# Nanobody substitutions against a Flavobacteriaceae RelE/ParE family toxin

The starting design is a nanobody (VHH) that sets all three CDR loops against a mostly helical face of its target, a type II toxin-antitoxin system RelE/ParE family toxin from Flavobacteriaceae. Every structure and outcome here is computed, and none is measured.

Target sequence: MIAILWTNRARNDYWQNISYLEEKWTLKEVYHFMDKVEAFLDLLANGNLAFKTTNYKFVYEVPVTKHVSLFYKVASDNSIELLRFWNSYQDPEKFTL

Starting design: QVQLVESGGGLVQAGGSLRLSCAASRSINRGYIMGWYRQAPGKQRELVADIMSPYMADYADSVKGRFTIARDNAKNTAYLQMNSLKPEDTAVYYCNARPIVRYSRELWGQGTQVTVSS

Predicted starting complex, target first:
């Protein structure tokens, strides 16, 4: 199993997405987002997901939902570091890793 | 109303292990982050560990590598496996359920005493 490590930024992004969905949508969308994230993290931990590269070395992007992408880094042979849960409703010029 | 009931506390020698359980009276699966706090006499209550999912668990620095939090949603129960116990781990341990969504209230258990003798 590959270790899943959360950065503070990814943790904050996750909760901001939860807050957004709770405020602008419904609990159904909140739970859907949570379920999708857990499913993708399970795939990452089992080594089944190695997808779209970015301009940053060892950084990958995976769509979690229609509007939210997970950015992660392969930190070692046995660990993945979660970097961002980026919501496409945000200004793309403000995106940083 | 949902109630949290802790069990598994007790007296153990340093280096020993204990497993705490926190059972919820009804399903609170994805609506809450389950966790454990502890409070020693004269000290402030501190977070020990919390968990939302198998991939999203946090630990206090003082317990990393020794304690493991787990969650069994089918049984509405959270577990804290405490290994390599030290006298400084002596405290009342409280189960906590913190709501993910704003319409629910934070829940606390009654506490269970853990005493680690030297």
């Amino acid at each position: 199993m590959i270790a899943i490590l959360w950065t503070n930024r990814a943790r904050n992004d996750y909760w901001q997405n939860i807050s957004y969905l709770e405020e602008k949508w419904t609990l159904k969308e909140v739970y859907h987002f949570m379920d999708k994230v857990e499913a993708f993290l399970d795939l990452l931990a089992n080594g089944n997901l190695a997808f779209k590269t970015t301009n940053y070395k060892f950084v990958y992007e995976v769509p979690v939902t229609k509007h939210v992408s997970l950015f992660y880094k392969v930190a070692s042979d046995n660990s993945i570091e979660l970097l961002r849960f980026w919501n496409s409703y945000q200004d793309p010029e403000k995106f940083t890793l | 109303q949902v109630q949290l009931v802790e069990s598994g506390g007790g007296l153990v020698q340093a280096g020993g292990s204990l497993r705490l359980s926190c059972a919820a009276s009804r399903s609170i699966n994805r609506g809450y982050i389950m966790g454990w706090y502890r409070q020693a006499p004269g000290k402030q209550r501190e977070l020990v560990a919390d968990i939302m999912s198998p991939y999203m668990a946090d630990y206090a620095d003082s317990v990393k590598g020794r304690f493991t939090i787990a969650r069994d949603n089918a049984k509405n129960t959270a577990y804290l496996q405490m290994n390599s116990l030290k006298p400084e781990d002596t405290a009342v341990y409280y189960c906590n359920a913190r709501p993910i969504v704003r319409y629910s209230r934070e829940l606390w258990g009654q506490g269970t005493q853990v005493t680690v003798s030297s």

Numbering is sequential along each chain and follows no antibody scheme. In CDR2, M52 and M56 lie against target Y14 and W15, with M52 also reaching target M34 and M56 target W6. Binder Y55 rests on target L41, D42 and A45, hydrogen-bonds to D42 and makes a backbone hydrogen bond with target W6. Binder D58 forms a salt bridge with target R11.

In CDR1, R30 leans on target Y31 and pairs with target D35, while I33 meets target W15. In CDR3, I100 contacts target W15 and M34, V101 contacts target E22 and L27, and R102 makes a backbone hydrogen bond with target E22. Each variant is built on and compared with the parent, the best design so far.

1. S53→D + M56→F + I100→V is a far poorer predicted binder and is dropped. In the parent, S53 grazes target E38, M56 sits among target W6, Y14 and W15, and I100 meets target W15 and M34. The variant has no reliable pose. Repulsion from target E38 or crowding by the rigid phenylalanine could contribute, but neither is isolated.

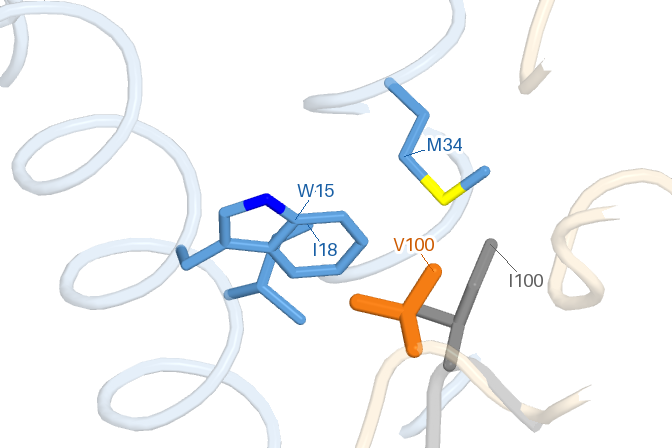
I100→V laid onto the parent's pose, with the old side chain gray, the new one orange, and target W15, I18 and M34 blue. Here and below, any dashes link polar atoms that lie close in one sampled model; the text goes by what most predictions agree on, which may be fewer bonds.

2. M52→F + A57→K outperforms the parent in silico, and both CDR2 substitutions are carried forward. F52 keeps the methionine's partners, target Y14, W15 and M34, and its ring may fit these nonpolar neighbours more closely. K57 brushes target R11, where alanine had no lasting contact, and binder Y55 now reaches target I4. The gain belongs to the pair.

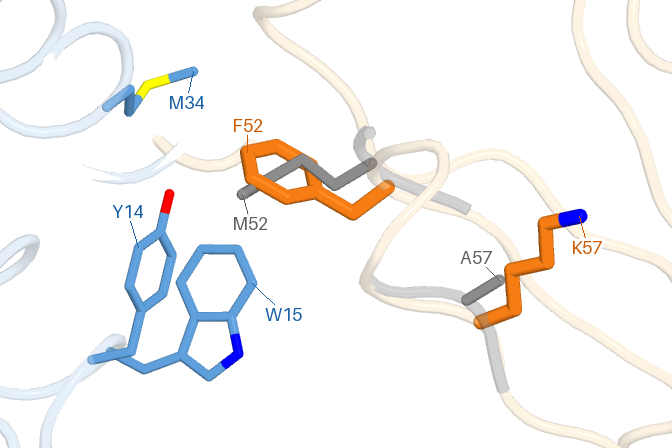
M52→F + A57→K with target Y14, W15 and M34.

3. F52→L + I100→R underperforms in silico, so the parent stays. L52 touches the same target residues as phenylalanine, with less surface to offer. R100 keeps target W15 but loses target M34, as does binder R30. A smaller side chain and a new charge may both suit this hydrophobic patch less well.

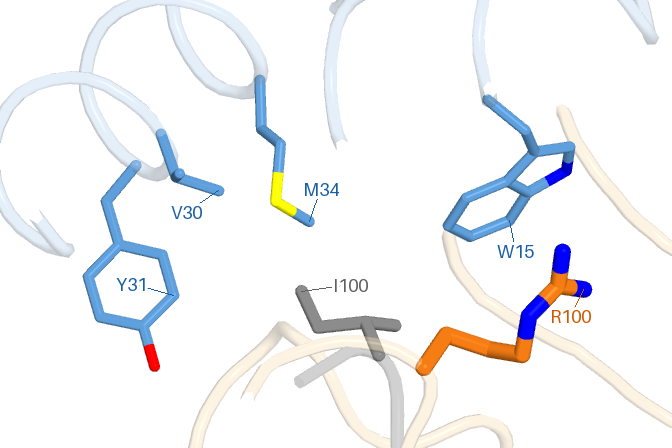
I100→R with target W15, V30, Y31 and M34.

4. Y55→N + D58→E gives a much poorer predicted binder and is not kept. The parent's Y55 spans target I4 on a strand and E38, L41, D42 and A45 on a helix, while D58 pairs with target R11. The variant cannot be placed with confidence. Asparagine is probably too small to cover that site, and the longer glutamate may misalign the salt bridge.

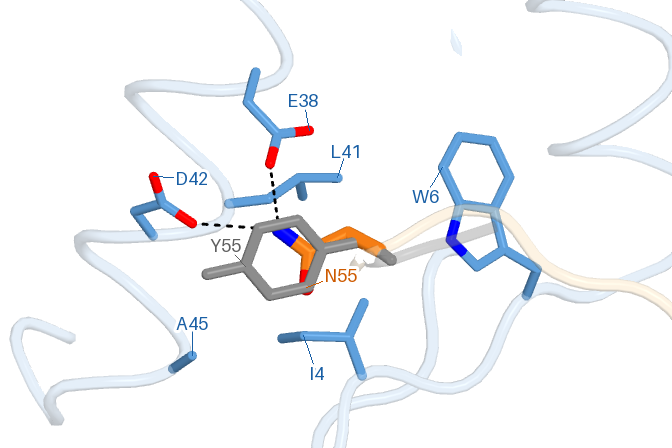
Y55→N with target I4, W6, E38, L41, D42 and A45.

5. With F52→Y + Y55→H + M56→W, the design underperforms heavily in silico and is set aside. No dependable pose emerges. Positions 52 and 56 both lie against target Y14 and W15 in the parent, where an added hydroxyl and a bulky indole may not fit. Histidine at 55 may also fall short of the tyrosine's hydrogen bond to target D42.

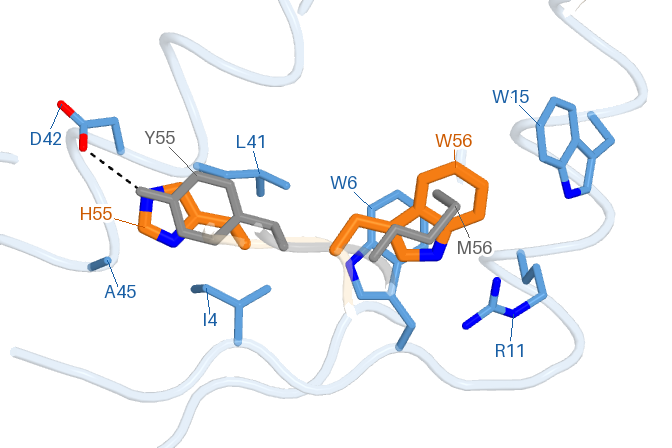
Y55→H + M56→W with target I4, W6, R11, W15, L41, D42 and A45.

6. R30→A + M56→E + V101→I is a far poorer predicted binder, and the parent stands. Its placement is uncertain, but alanine cannot keep R30's salt bridge to target D35, and glutamate would put a charge among target W6, Y14 and W15. Adding a carbon at 101, beside target E22 and L27, seems the mildest of these changes.

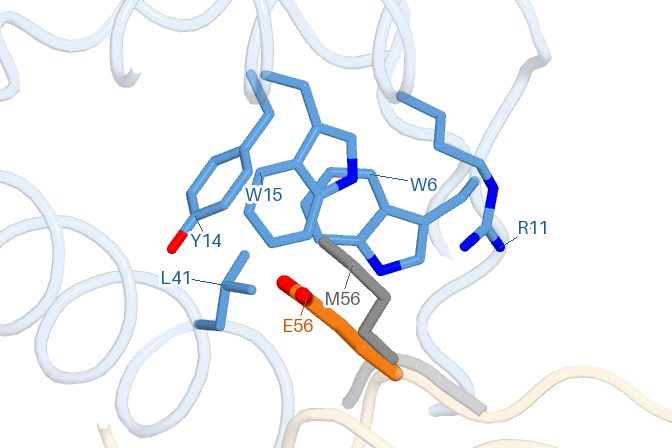
M56→E laid onto the parent's pose, with target W6, R11, Y14, W15 and L41.

7. G31→L + P54→E is a better predicted binder and becomes the parent. In CDR1, glycine only skimmed target Y31, whereas leucine lies against target L27, Y31 and M34. In CDR2, E54 loses the proline's faint touch on target E38 and has no regular partner. Binder R30 gains a salt bridge to target E38 but leaves target Y31, and I100 leaves target M34. The leucine's new hydrophobic contact is a plausible source of the gain, though it is not tested alone.

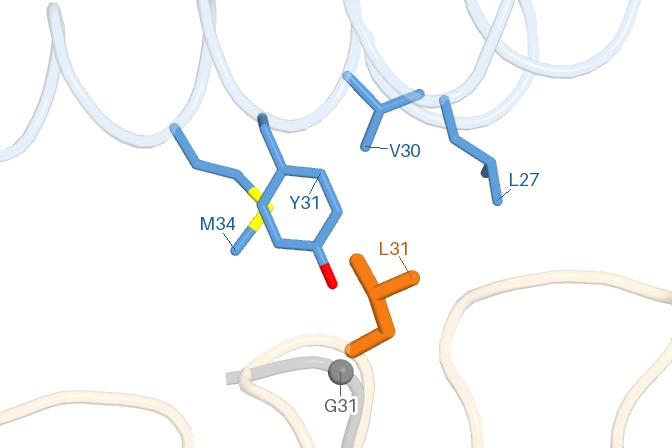
G31→L with target L27, V30, Y31 and M34.

8. R30→L + F52→W + Y103→L underperforms by a wide margin in silico and is discarded. With no trustworthy pose, only the parent's contacts offer clues. Leucine cannot replace R30's salt bridges to target D35 and E38, and tryptophan may overfill the space by target Y14, W15 and M34. Y103 in CDR3 has only a glancing contact with target E22 to lose.

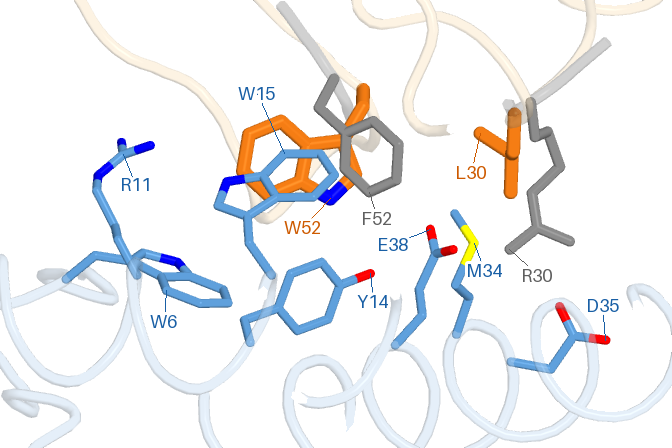
F52→W + R30→L with target W6, R11, Y14, W15, M34, D35 and E38.

9. R30→I + Y55→F yields a much poorer predicted binder, leaving the parent in place. The variant has no settled pose. Isoleucine removes the charge that pairs with target D35 and E38, while phenylalanine keeps the ring at 55 but lacks the hydroxyl that probably bonds to target D42. Nonpolar side chains seem a poor match for this acidic stretch of helix, although either substitution could be responsible.

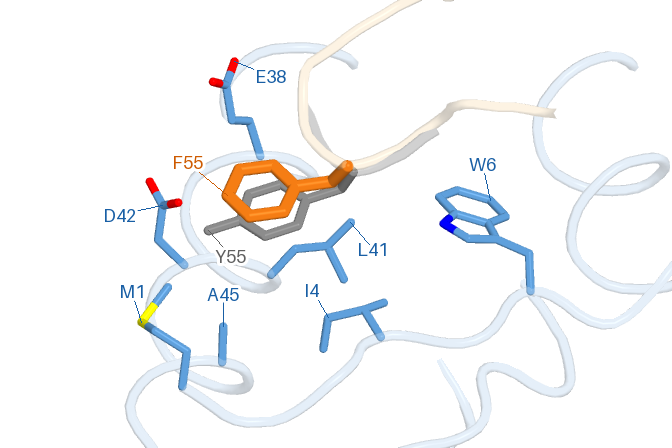
Y55→F laid onto the parent's pose, with target residues including I4, W6, L41, D42 and A45.

10. M56→L + I100→V performs about level with the parent in silico and is not adopted. L56 keeps target W6, Y14 and W15 and adds target R11. V100 meets target W15 as isoleucine did, and binder R30 regains target Y31. Both positions appear to accept a similar aliphatic side chain, which makes I100→V a less likely cause of the drop in variant 1.

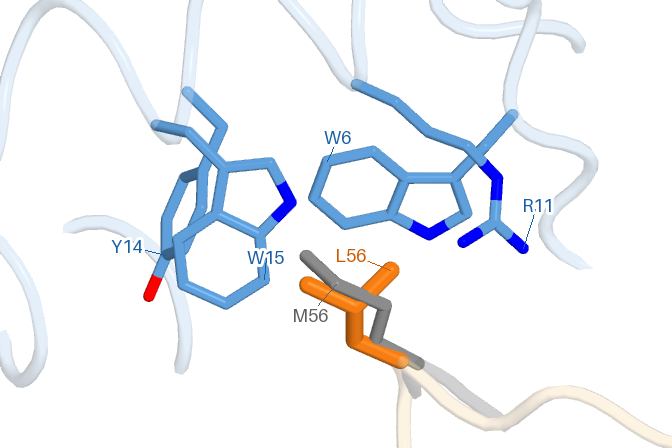
M56→L with target W6, R11, Y14 and W15.

11. L31→N + V101→N strongly underperforms in silico and is dropped. N31 touches and hydrogen-bonds to target Y31 but gives up the leucine's contacts with target L27 and M34. N101 hardly reaches target E22, on which valine rested. The salt bridges from binder R30 to target E38 and binder D58 to target R11 also go, although R30 regains target Y31 and I100 target M34. The new hydrogen bond apparently does not repay these losses.

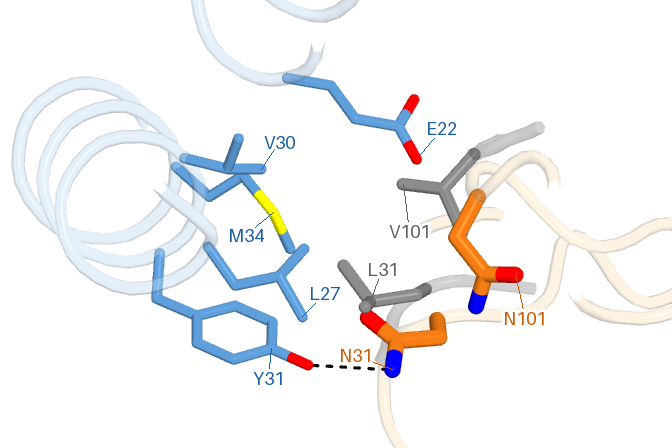
L31→N + V101→N with target E22, L27, V30, Y31 and M34.

12. L31→N + Y55→Q makes a far poorer predicted binder, and neither substitution is kept. The variant's contacts cannot be assigned reliably. In the parent, L31 covers target L27, Y31 and M34, and Y55 covers target I4, L41, D42 and A45. Polar amides probably cover these largely hydrophobic surfaces poorly.

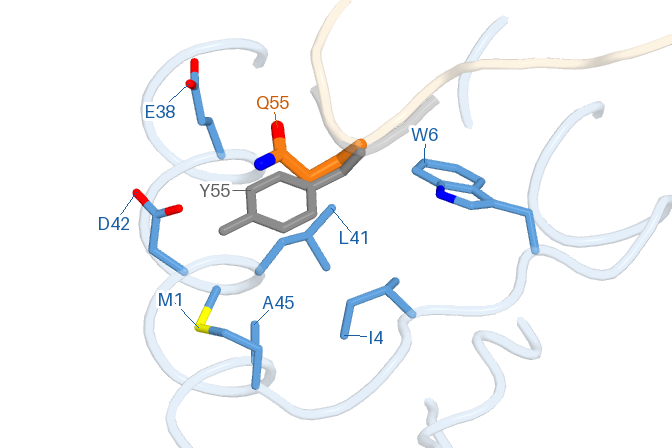
Y55→Q laid onto the parent's pose, with target residues including I4, W6, L41, D42 and A45.

13. S53→T + P99→N + I100→V outperforms the parent in silico and replaces it. Where serine had no persistent contact, T53 rests against target E38 and hydrogen-bonds to it. Position 99 has no stable partner before or after, and V100 keeps target W15. Binder E54 gains a backbone hydrogen bond to target E38, while R30 trades its salt bridge there for packing and a backbone hydrogen bond with target Y31. Binder L31 loses target M34, and R102 its backbone bond to target E22. The new bonds around target E38 may explain the gain, but the threonine's share is not isolated.

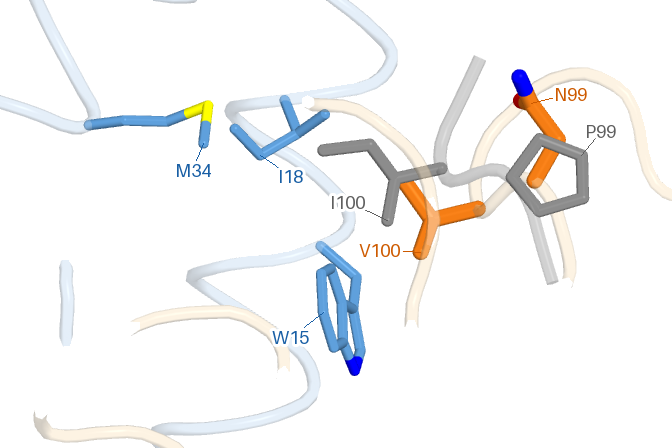
I100→V + P99→N with target W15, I18 and M34.

14. N29→Y + T53→H + Y55→V is a much poorer predicted binder and is set aside. No convincing pose is found. Binder N29 only brushed target L27 and Y31, so the larger disruption is plausibly in CDR2. Histidine may be too bulky for the threonine's place against target E38, and valine has neither the tyrosine's reach nor a polar group for target D42.

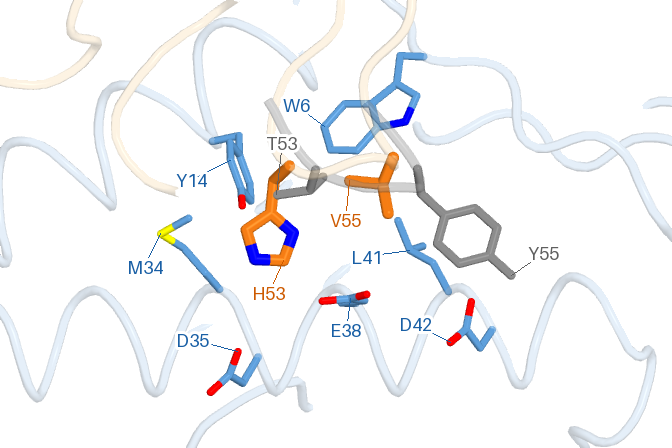
Y55→V + T53→H with target W6, Y14, M34, D35, E38, L41 and D42.

15. With R30→N + L31→F + Y55→A, the design underperforms severely in silico, so the parent is retained. The pose is unresolved. Asparagine cannot form R30's salt bridge to target D35, and alanine removes the ring that spans target I4, L41 and A45. These likely losses obscure whether phenylalanine could take the leucine's place on target L27, V30 and Y31.

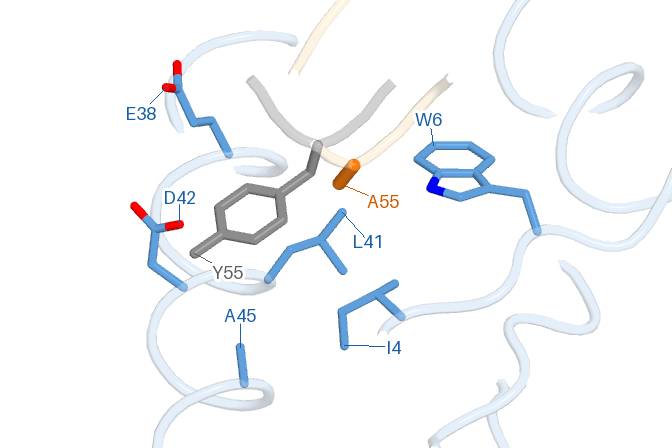
Y55→A with target I4, W6, E38, L41, D42 and A45.

16. R30→F + T53→N is a far poorer predicted binder and is not carried forward. The variant lacks a credible pose. Phenylalanine might still lie on target Y31 and M34 but cannot pair with target D35 as arginine does. Asparagine can donate a hydrogen bond, yet may not match the threonine's fit against target E38.

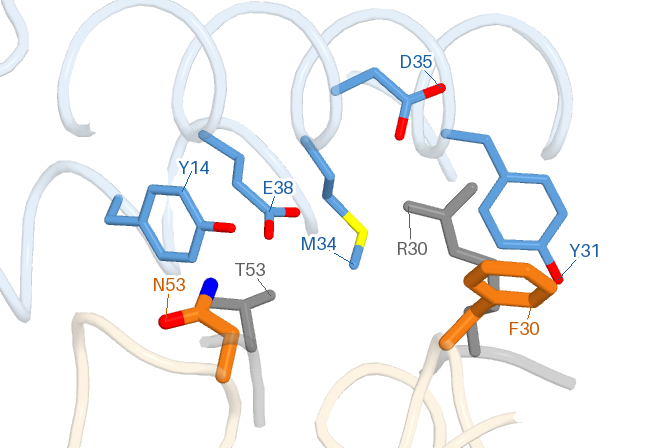
R30→F + T53→N with target Y14, Y31, M34, D35 and E38.

The best design overall is variant 13, which carries G31→L + M52→F + S53→T + P54→E + A57→K + P99→N + I100→V. It is a far better predicted binder than the starting design, and its interface is modelled with confidence.

Final design: QVQLVESGGGLVQAGGSLRLSCAASRSINRLYIMGWYRQAPGKQRELVADIFTEYMKDYADSVKGRFTIARDNAKNTAYLQMNSLKPEDTAVYYCNARNVVRYSRELWGQGTQVTVSS

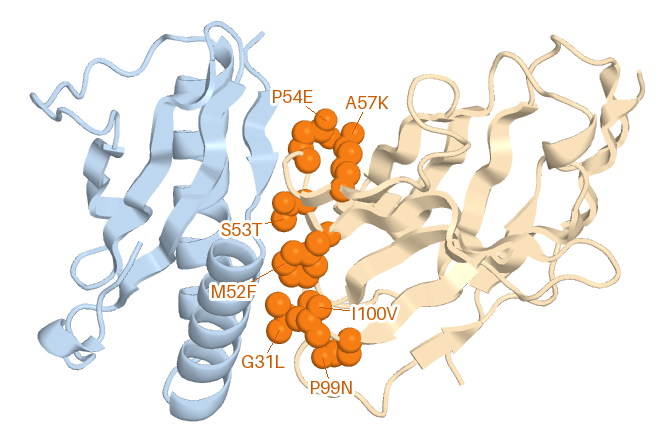
The final complex, with the target pale blue, the binder pale orange and the side chains that differ from the start as orange spheres.

Against this target, the predictions favor a hydrophobic centre over target W6, Y14, W15 and M34. The binder supplies it with I33, phenylalanine at 52, methionine or leucine at 56, and valine or isoleucine at 100. Leucine at 31 extends that cover to target L27, V30 and Y31.

Along the target's acidic helix, they favor a positive charge and hydrogen-bond donors: binder R30 for target D35, T53 for target E38, and Y55 for target D42, with its ring on target I4, L41 and A45. At the edges, binder D58 pairs with target R11, and V101 and R102 meet target E22.

Every variant that replaces R30 or Y55 is a far poorer predicted binder, although each also carries other substitutions. With the same caveat, the predictions disfavor tryptophan at 52 or 56, a charge at 56 or 100, and asparagine at 31 or 101.